An N-terminal methionine was the most distinctive residue of the site on this target, an XRE family transcriptional regulator from Lachnospiraceae. It lay in a loop against mostly aromatic side chains of the starting nanobody, which also covered a nearby helix. All structures and binding changes described here were computed predictions, not experimental observations.

Target sequence: MVGKMPEFKDMLKYFRIKEGLSQSELAEKLGMSASRISMYEVGKREPDFESEEKIADFFNTDLNTLRGRDVETNSNKISDPDIRRIQRAREKMSEQEKSKMMKILEASFDDYFGDDFIDEDND

Starting nanobody: EVQLVESGGGLVQAGGSLRLSCAASGFTISTFIPTWYRQAPGKEREWVAAILEDGGLRYADSVKGRFTISRDNSKNTVYLQMNSLKPEDTAVYYCNVHGITGGRYFYDYWGQGTQVTVSS

The predicted pose of the binder on its target:
Amino acid sequence: MVGKMPEFKDMLKYFRIKEGLSQSELAEKLGMSASRISMYEVGKREPDFESEEKIADFFNTDLNTLRGRDVETNSNKISDPDIRRIQRAREKMSEQEKSKMMKILEASFDDYFGDDFIDEDND
Amino acid sequence: EVQLVESGGGLVQAGGSLRLSCAASGFTISTFIPTWYRQAPGKEREWVAAILEDGGLRYADSVKGRFTISRDNSKNTVYLQMNSLKPEDTAVYYCNVHGITGGRYFYDYWGQGTQVTVSS
Repeated sequence: MVGKMPEFKDMLKYFRIKEGLSQSELAEKLGMSASRISMYEVGKREPDFESEEKIADFFNTDLNTLRGRDVETNSNKISDPDIRRIQRAREKMSEQEKSKMMKILEASFDDYFGDDFIDEDND
Repeated sequence: EVQLVESGGGLVQAGGSLRLSCAASGFTISTFIPTWYRQAPGKEREWVAAILEDGGLRYADSVKGRFTISRDNSKNTVYLQMNSLKPEDTAVYYCNVHGITGGRYFYDYWGQGTQVTVSS
């Protein structure tokens, strides 16, 4: 069994079944036609932004999750705003800049990085 | 090898019963959402029943009260007990498993299907 990167169609099916809904039942709850939901799930139609937001709100999920953004969705478990800011900044950095950032953190907060640093430097 | 093998289909008179089986090999079925679908000639495939991860059972309105989905984890097998069958239940019945495992990948795997024919 080989997994694939999920797309909107896969996430719609996944959430619908988790709520125990047929396509017709979901369509009724969203104020959409059953044919429209069916076309979404086979990938014959893409939702517009308003429809996508309505669907995400119904399932109590965010748009990235609903869109099957595997890498971004999985990394969204970082909910602390400060950590997300740091992550975005690191995405713009060279490897040399990332290393410098870690040296500053380790020097400033060594009590919290000590196990990793001390264990590796048991040298 | 990963396999889903349906069995138990056949010809039955209206009002009768059948039990479909879906035996899984090469993976543990309880880590996914096992689901039954059916497709009648010339129609779109429609969802029938599912067992959620928490053990909750879900049914389409058209089969509620007549069909029962169940699972035997020791046999890695899912069942669909179909009672009070109607000609409208005539279809190829498919076993499906799906879900996100490891937080990265969607799995969506289908059996070959088994024919159920309900005569009047």

Each variant was built on and compared with the reference, the best design up to that point. Replacements were always in the binder.

## Arginine at 98

Arginine in place of His98 altered a CDR3 residue that lay against the target's helical Lys13, Tyr14 and Ile17. The calculation strongly disfavored it. No reliable pose emerged, perhaps because a long cation fitted poorly beside that lysine.

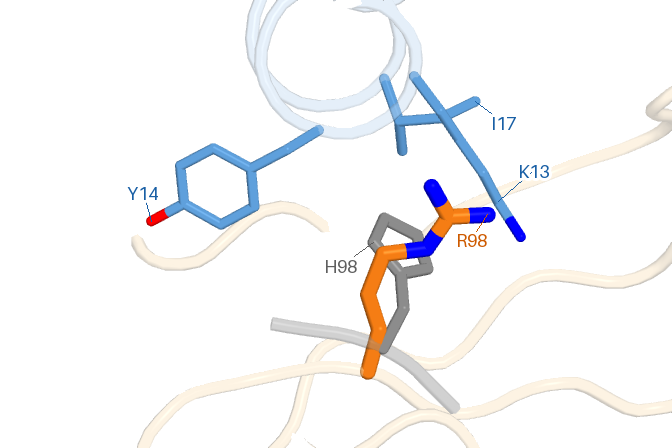
Arginine (orange) in place of His98 (gray), overlaid on the reference pose, with target Lys13, Tyr14 and Ile17 (blue). Only one of the repeated predictions is pictured each time, with dashes for its possible hydrogen bonds; only those that persist from model to model count as bonds in the text.

## Phenylalanine at 52

Leu52 in CDR2 touched target Ile17 and Lys18. With phenylalanine in its place, predicted binding was greatly reduced. The binder could not be placed with confidence; the ring may have been too bulky.

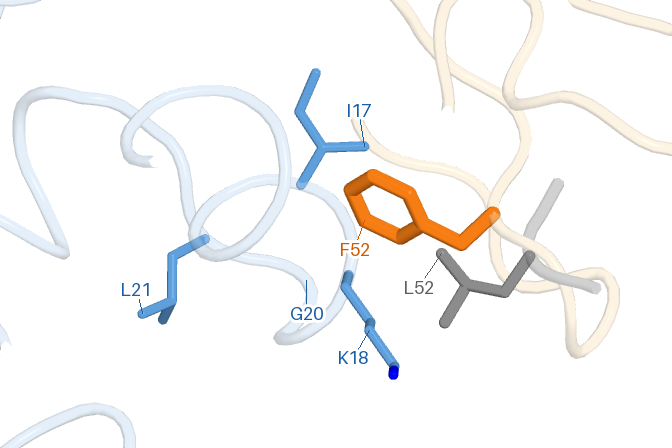
Phenylalanine in place of Leu52, with target Ile17, Lys18, Gly20 and Leu21.

## Arginine at 107, glutamine at 108

This CDR3 variant had arginine in place of Tyr107, which covered target Met1, Val2 and Gly3, and glutamine in place of Asp108, which formed a salt bridge with target Lys13. It scored far below the reference. Its pose was uncertain, and neither replacement could be blamed alone.

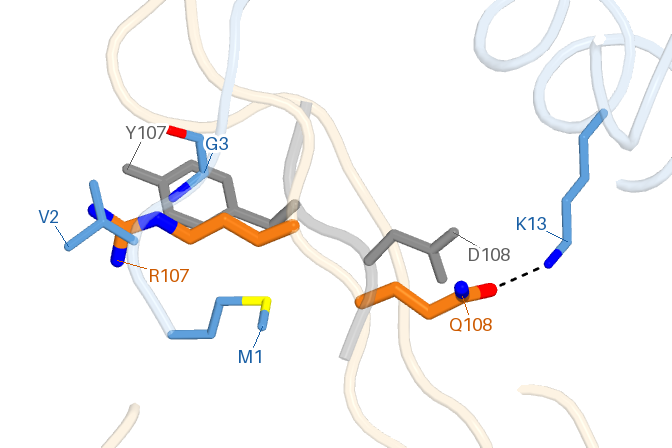
Arginine and glutamine in place of Tyr107 and Asp108, with target Met1, Val2, Gly3 and Lys13.

## Serine at 34

Serine in place of Pro34 changed a CDR1 residue with no persistent target contact. The modelled interaction got much stronger, and this variant became the reference. Serine made no lasting contact either, but binder Arg58 gained a hydrogen bond to the backbone of target Lys18, while binder Glu53 lost its salt bridge to that lysine. Removing proline's backbone constraint may have let neighboring residues settle better.

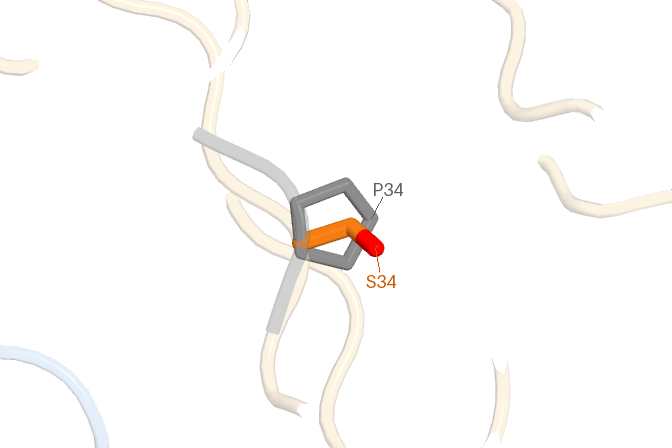
Serine in place of Pro34, with no target residue near enough to draw.

## Serine at 105

Tyr105 in CDR3 rested on target Gly3, Lys4 and Met5. Serine in its place left predicted binding essentially unchanged and was not kept. It only grazed the glycine and lysine, suggesting that the ring's packing contributed little.

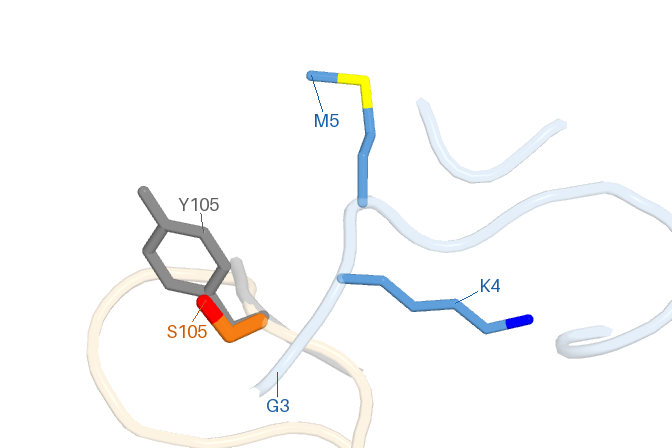
Serine in place of Tyr105, with target Gly3, Lys4 and Met5.

## Serine at 107

Serine in place of Tyr107 shortened the side chain covering target Met1, Val2 and Gly3. The variant scored below the reference. Only the methionine contact survived, so this ring's broad coverage probably mattered.

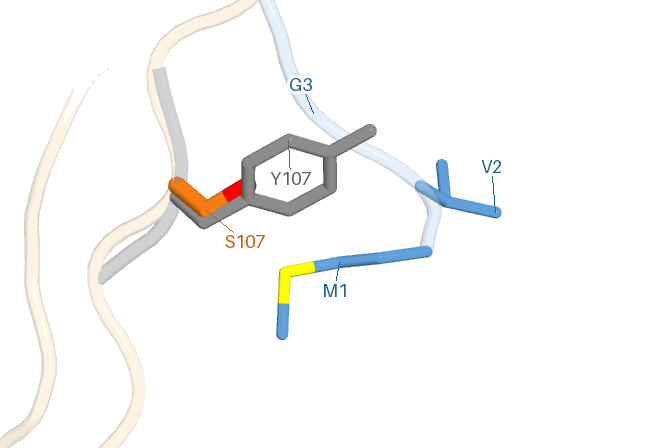
Serine in place of Tyr107, with target Met1, Val2 and Gly3.

## Tryptophan at 52

Next came tryptophan in place of Leu52, which in this reference touched target Lys18. It was predicted to be severely damaging. As with phenylalanine, no trustworthy pose resulted, consistent with limited room near the end of the target helix.

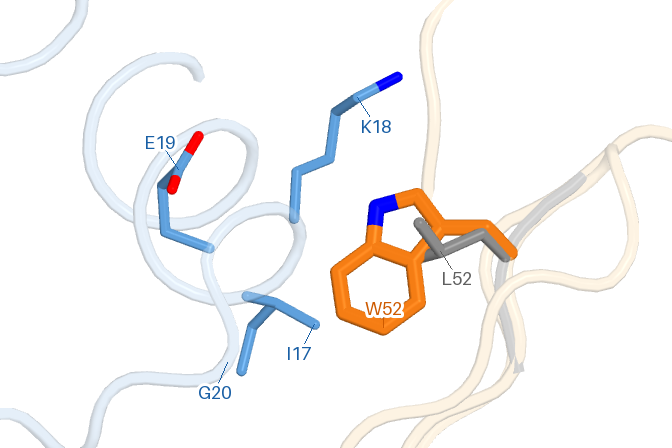
Tryptophan in place of Leu52, overlaid on the reference pose, with target Ile17, Lys18, Glu19 and Gly20.

## Methionine at 35

Thr35 in CDR1 just brushed target Ile17. With methionine in its place, the modelled interaction got weaker. Methionine reached target Lys13 and Ile17, but among other shifts binder His98 lost contact with that isoleucine. The long side chain may have displaced its neighbor, although gains elsewhere left the explanation unclear.

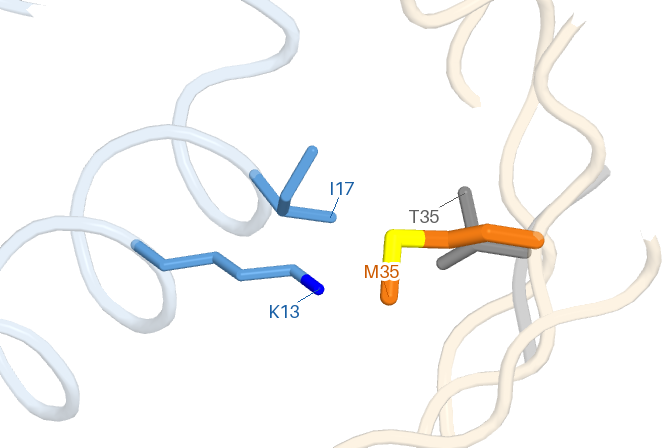
Methionine in place of Thr35, with target Lys13 and Ile17.

## Asparagine at 35

Asparagine in place of Thr35 changed the same light contact with target Ile17. Predicted binding was improved, and the replacement was carried forward. Asparagine sat against the isoleucine, and binder Asp61 gained packing and a backbone hydrogen bond with target Glu25, though hydrogen bonds to target Lys13 and Tyr14 disappeared. A modest extension plausibly filled the space without methionine's crowding.

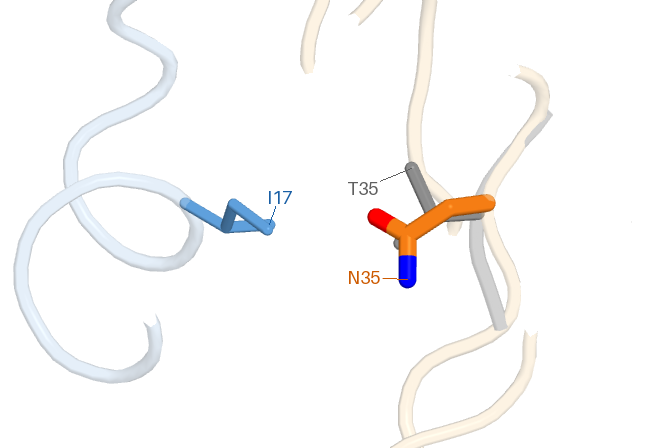
Asparagine in place of Thr35, with target Ile17.

## Glutamate at 105

Glutamate in place of Tyr105 put an acid where the ring had met target Gly3, Lys4 and Met5. It was predicted to be tolerated, with no gain, so the reference stood. Glutamate touched only the glycine and formed no salt bridge with the lysine.

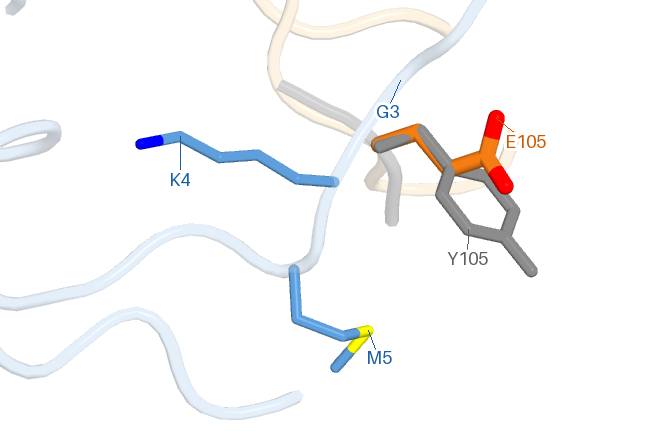
Glutamate in place of Tyr105, with target Gly3, Lys4 and Met5.

## Glutamine at 105

Glutamine in place of Tyr105 offered that same target loop a neutral amide. The variant scored about level with the reference, and tyrosine stayed. Glutamine touched target Gly3 and hydrogen-bonded to the backbone of target Lys4. Such a bond may merely have replaced one to water.

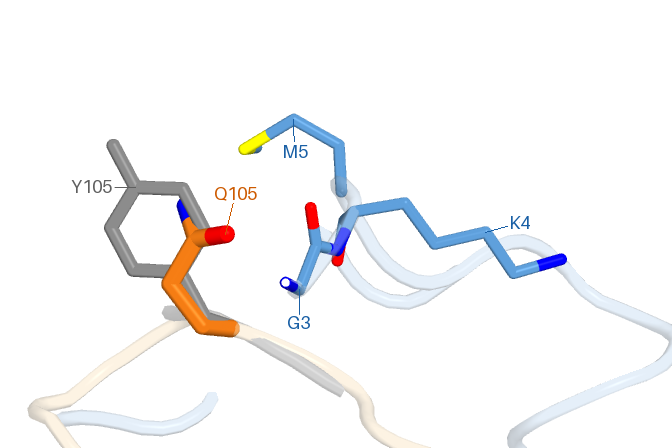
Glutamine in place of Tyr105, with target Gly3, Lys4 and Met5.

## Proline at 100

Ile100 in CDR3 contacted target Met11. Proline in its place was disfavored by the calculation. It met target Tyr14 instead, while binder His98 lost target Ile17 and binder Phe106 traded packing on target Lys4 for Tyr14. The rigid residue probably reshaped CDR3.

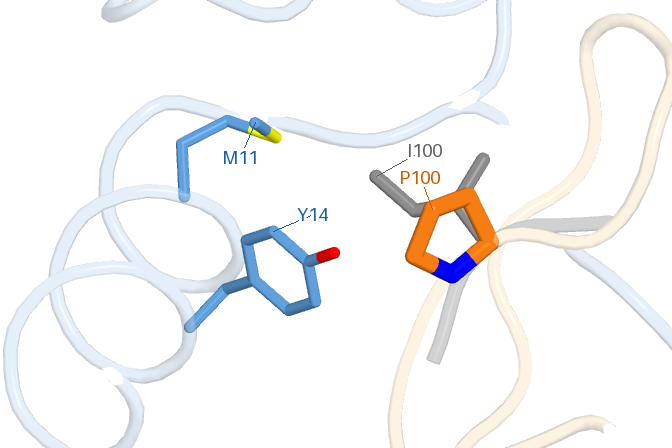
Proline in place of Ile100, with target Met11 and Tyr14.

## Tyrosine at 96, isoleucine at 98

Tyrosine in place of Asn96, which grazed target Lys13, came with isoleucine in place of His98, which contacted target Lys13, Tyr14 and Ile17. The calculation favored this CDR3 pair, and the variant became the reference. Tyr96 lay against the lysine, and Ile98 kept the histidine's partners. Binder Tyr37 gained a hydrogen bond to target Arg16, while binder Asp108 lost its salt bridge. More nonpolar cover may have suited this helix face, but the two contributions could not be separated.

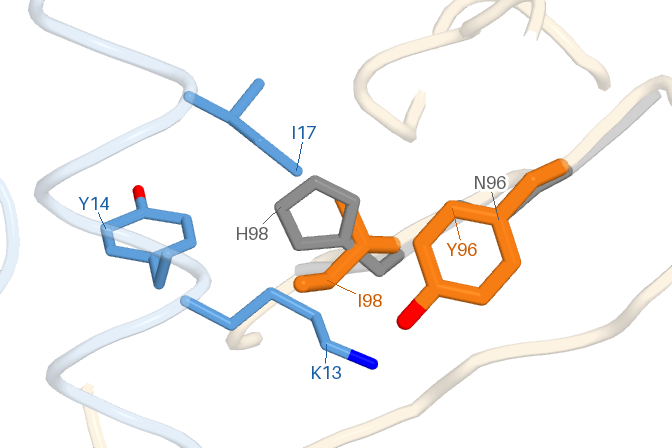
Tyrosine and isoleucine in place of Asn96 and His98, with target Lys13, Tyr14 and Ile17.

## Glycine at 32

Glycine in place of Phe32 removed a CDR1 ring that leaned on target Met1. Predicted binding was reduced. Glycine made no stable contact, and binder Val2 also lost the methionine, among other shifts. Lost packing and added flexibility were both plausible causes.

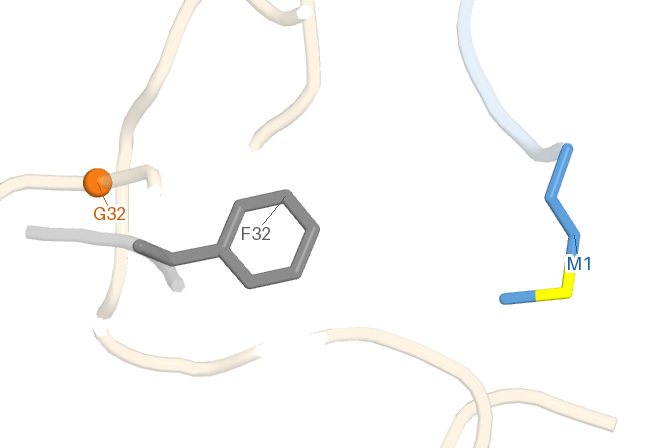
Glycine in place of Phe32, with target Met1.

## Serine at 32, phenylalanine at 107

Serine in place of Phe32 was combined with phenylalanine in place of Tyr107. Both old rings touched target Met1, and the tyrosine also covered target Val2 and Gly3. The modelled interaction got far weaker. Serine had no lasting contact, phenylalanine kept only the methionine, and framework contacts with target Arg16, Ser22 and Ser38 vanished. Looser packing at the target's N-terminus may have shifted the binder, though neither replacement was tested alone.

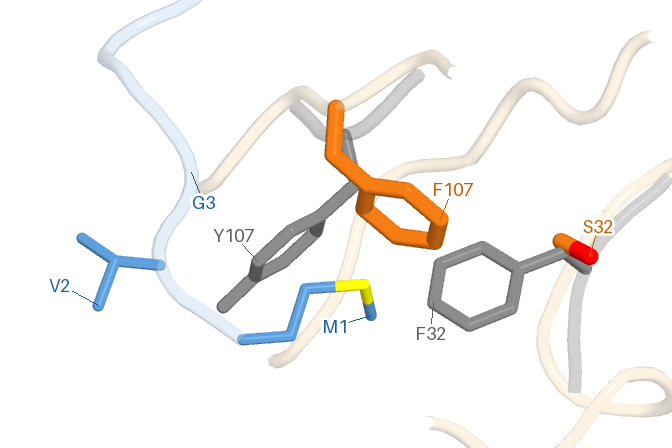
Serine and phenylalanine in place of Phe32 and Tyr107, with target Met1, Val2 and Gly3.

## What the predictions favored

The best design carried Ser34, Asn35, Tyr96 and Ile98. It scored far above the start, with a confidently predicted interface.

Final sequence: EVQLVESGGGLVQAGGSLRLSCAASGFTISTFISNWYRQAPGKEREWVAAILEDGGLRYADSVKGRFTISRDNSKNTVYLQMNSLKPEDTAVYYCYVIGITGGRYFYDYWGQGTQVTVSS

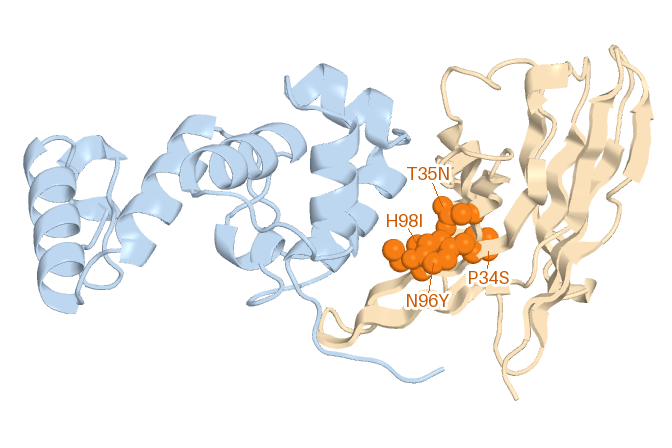
The final complex, with the target pale blue, the binder pale orange and the replaced side chains as orange spheres.

At the target's N-terminal loop, the predictions favored keeping the binder's aromatic Phe32 and Tyr107, whereas position 105 accepted small, acidic or amide side chains. Along the target helix, they favored the binder's Tyr96 and Ile98 together, isoleucine at 100, a compact amide at 35 and serine rather than proline at 34. Binder Trp47, Arg58 and Phe106 also carried contacts but were never varied.

The predictions argued against aromatic bulk at binder position 52, arginine at 98, methionine at 35, proline at 100, and small residues in place of the rings at 32 and 107.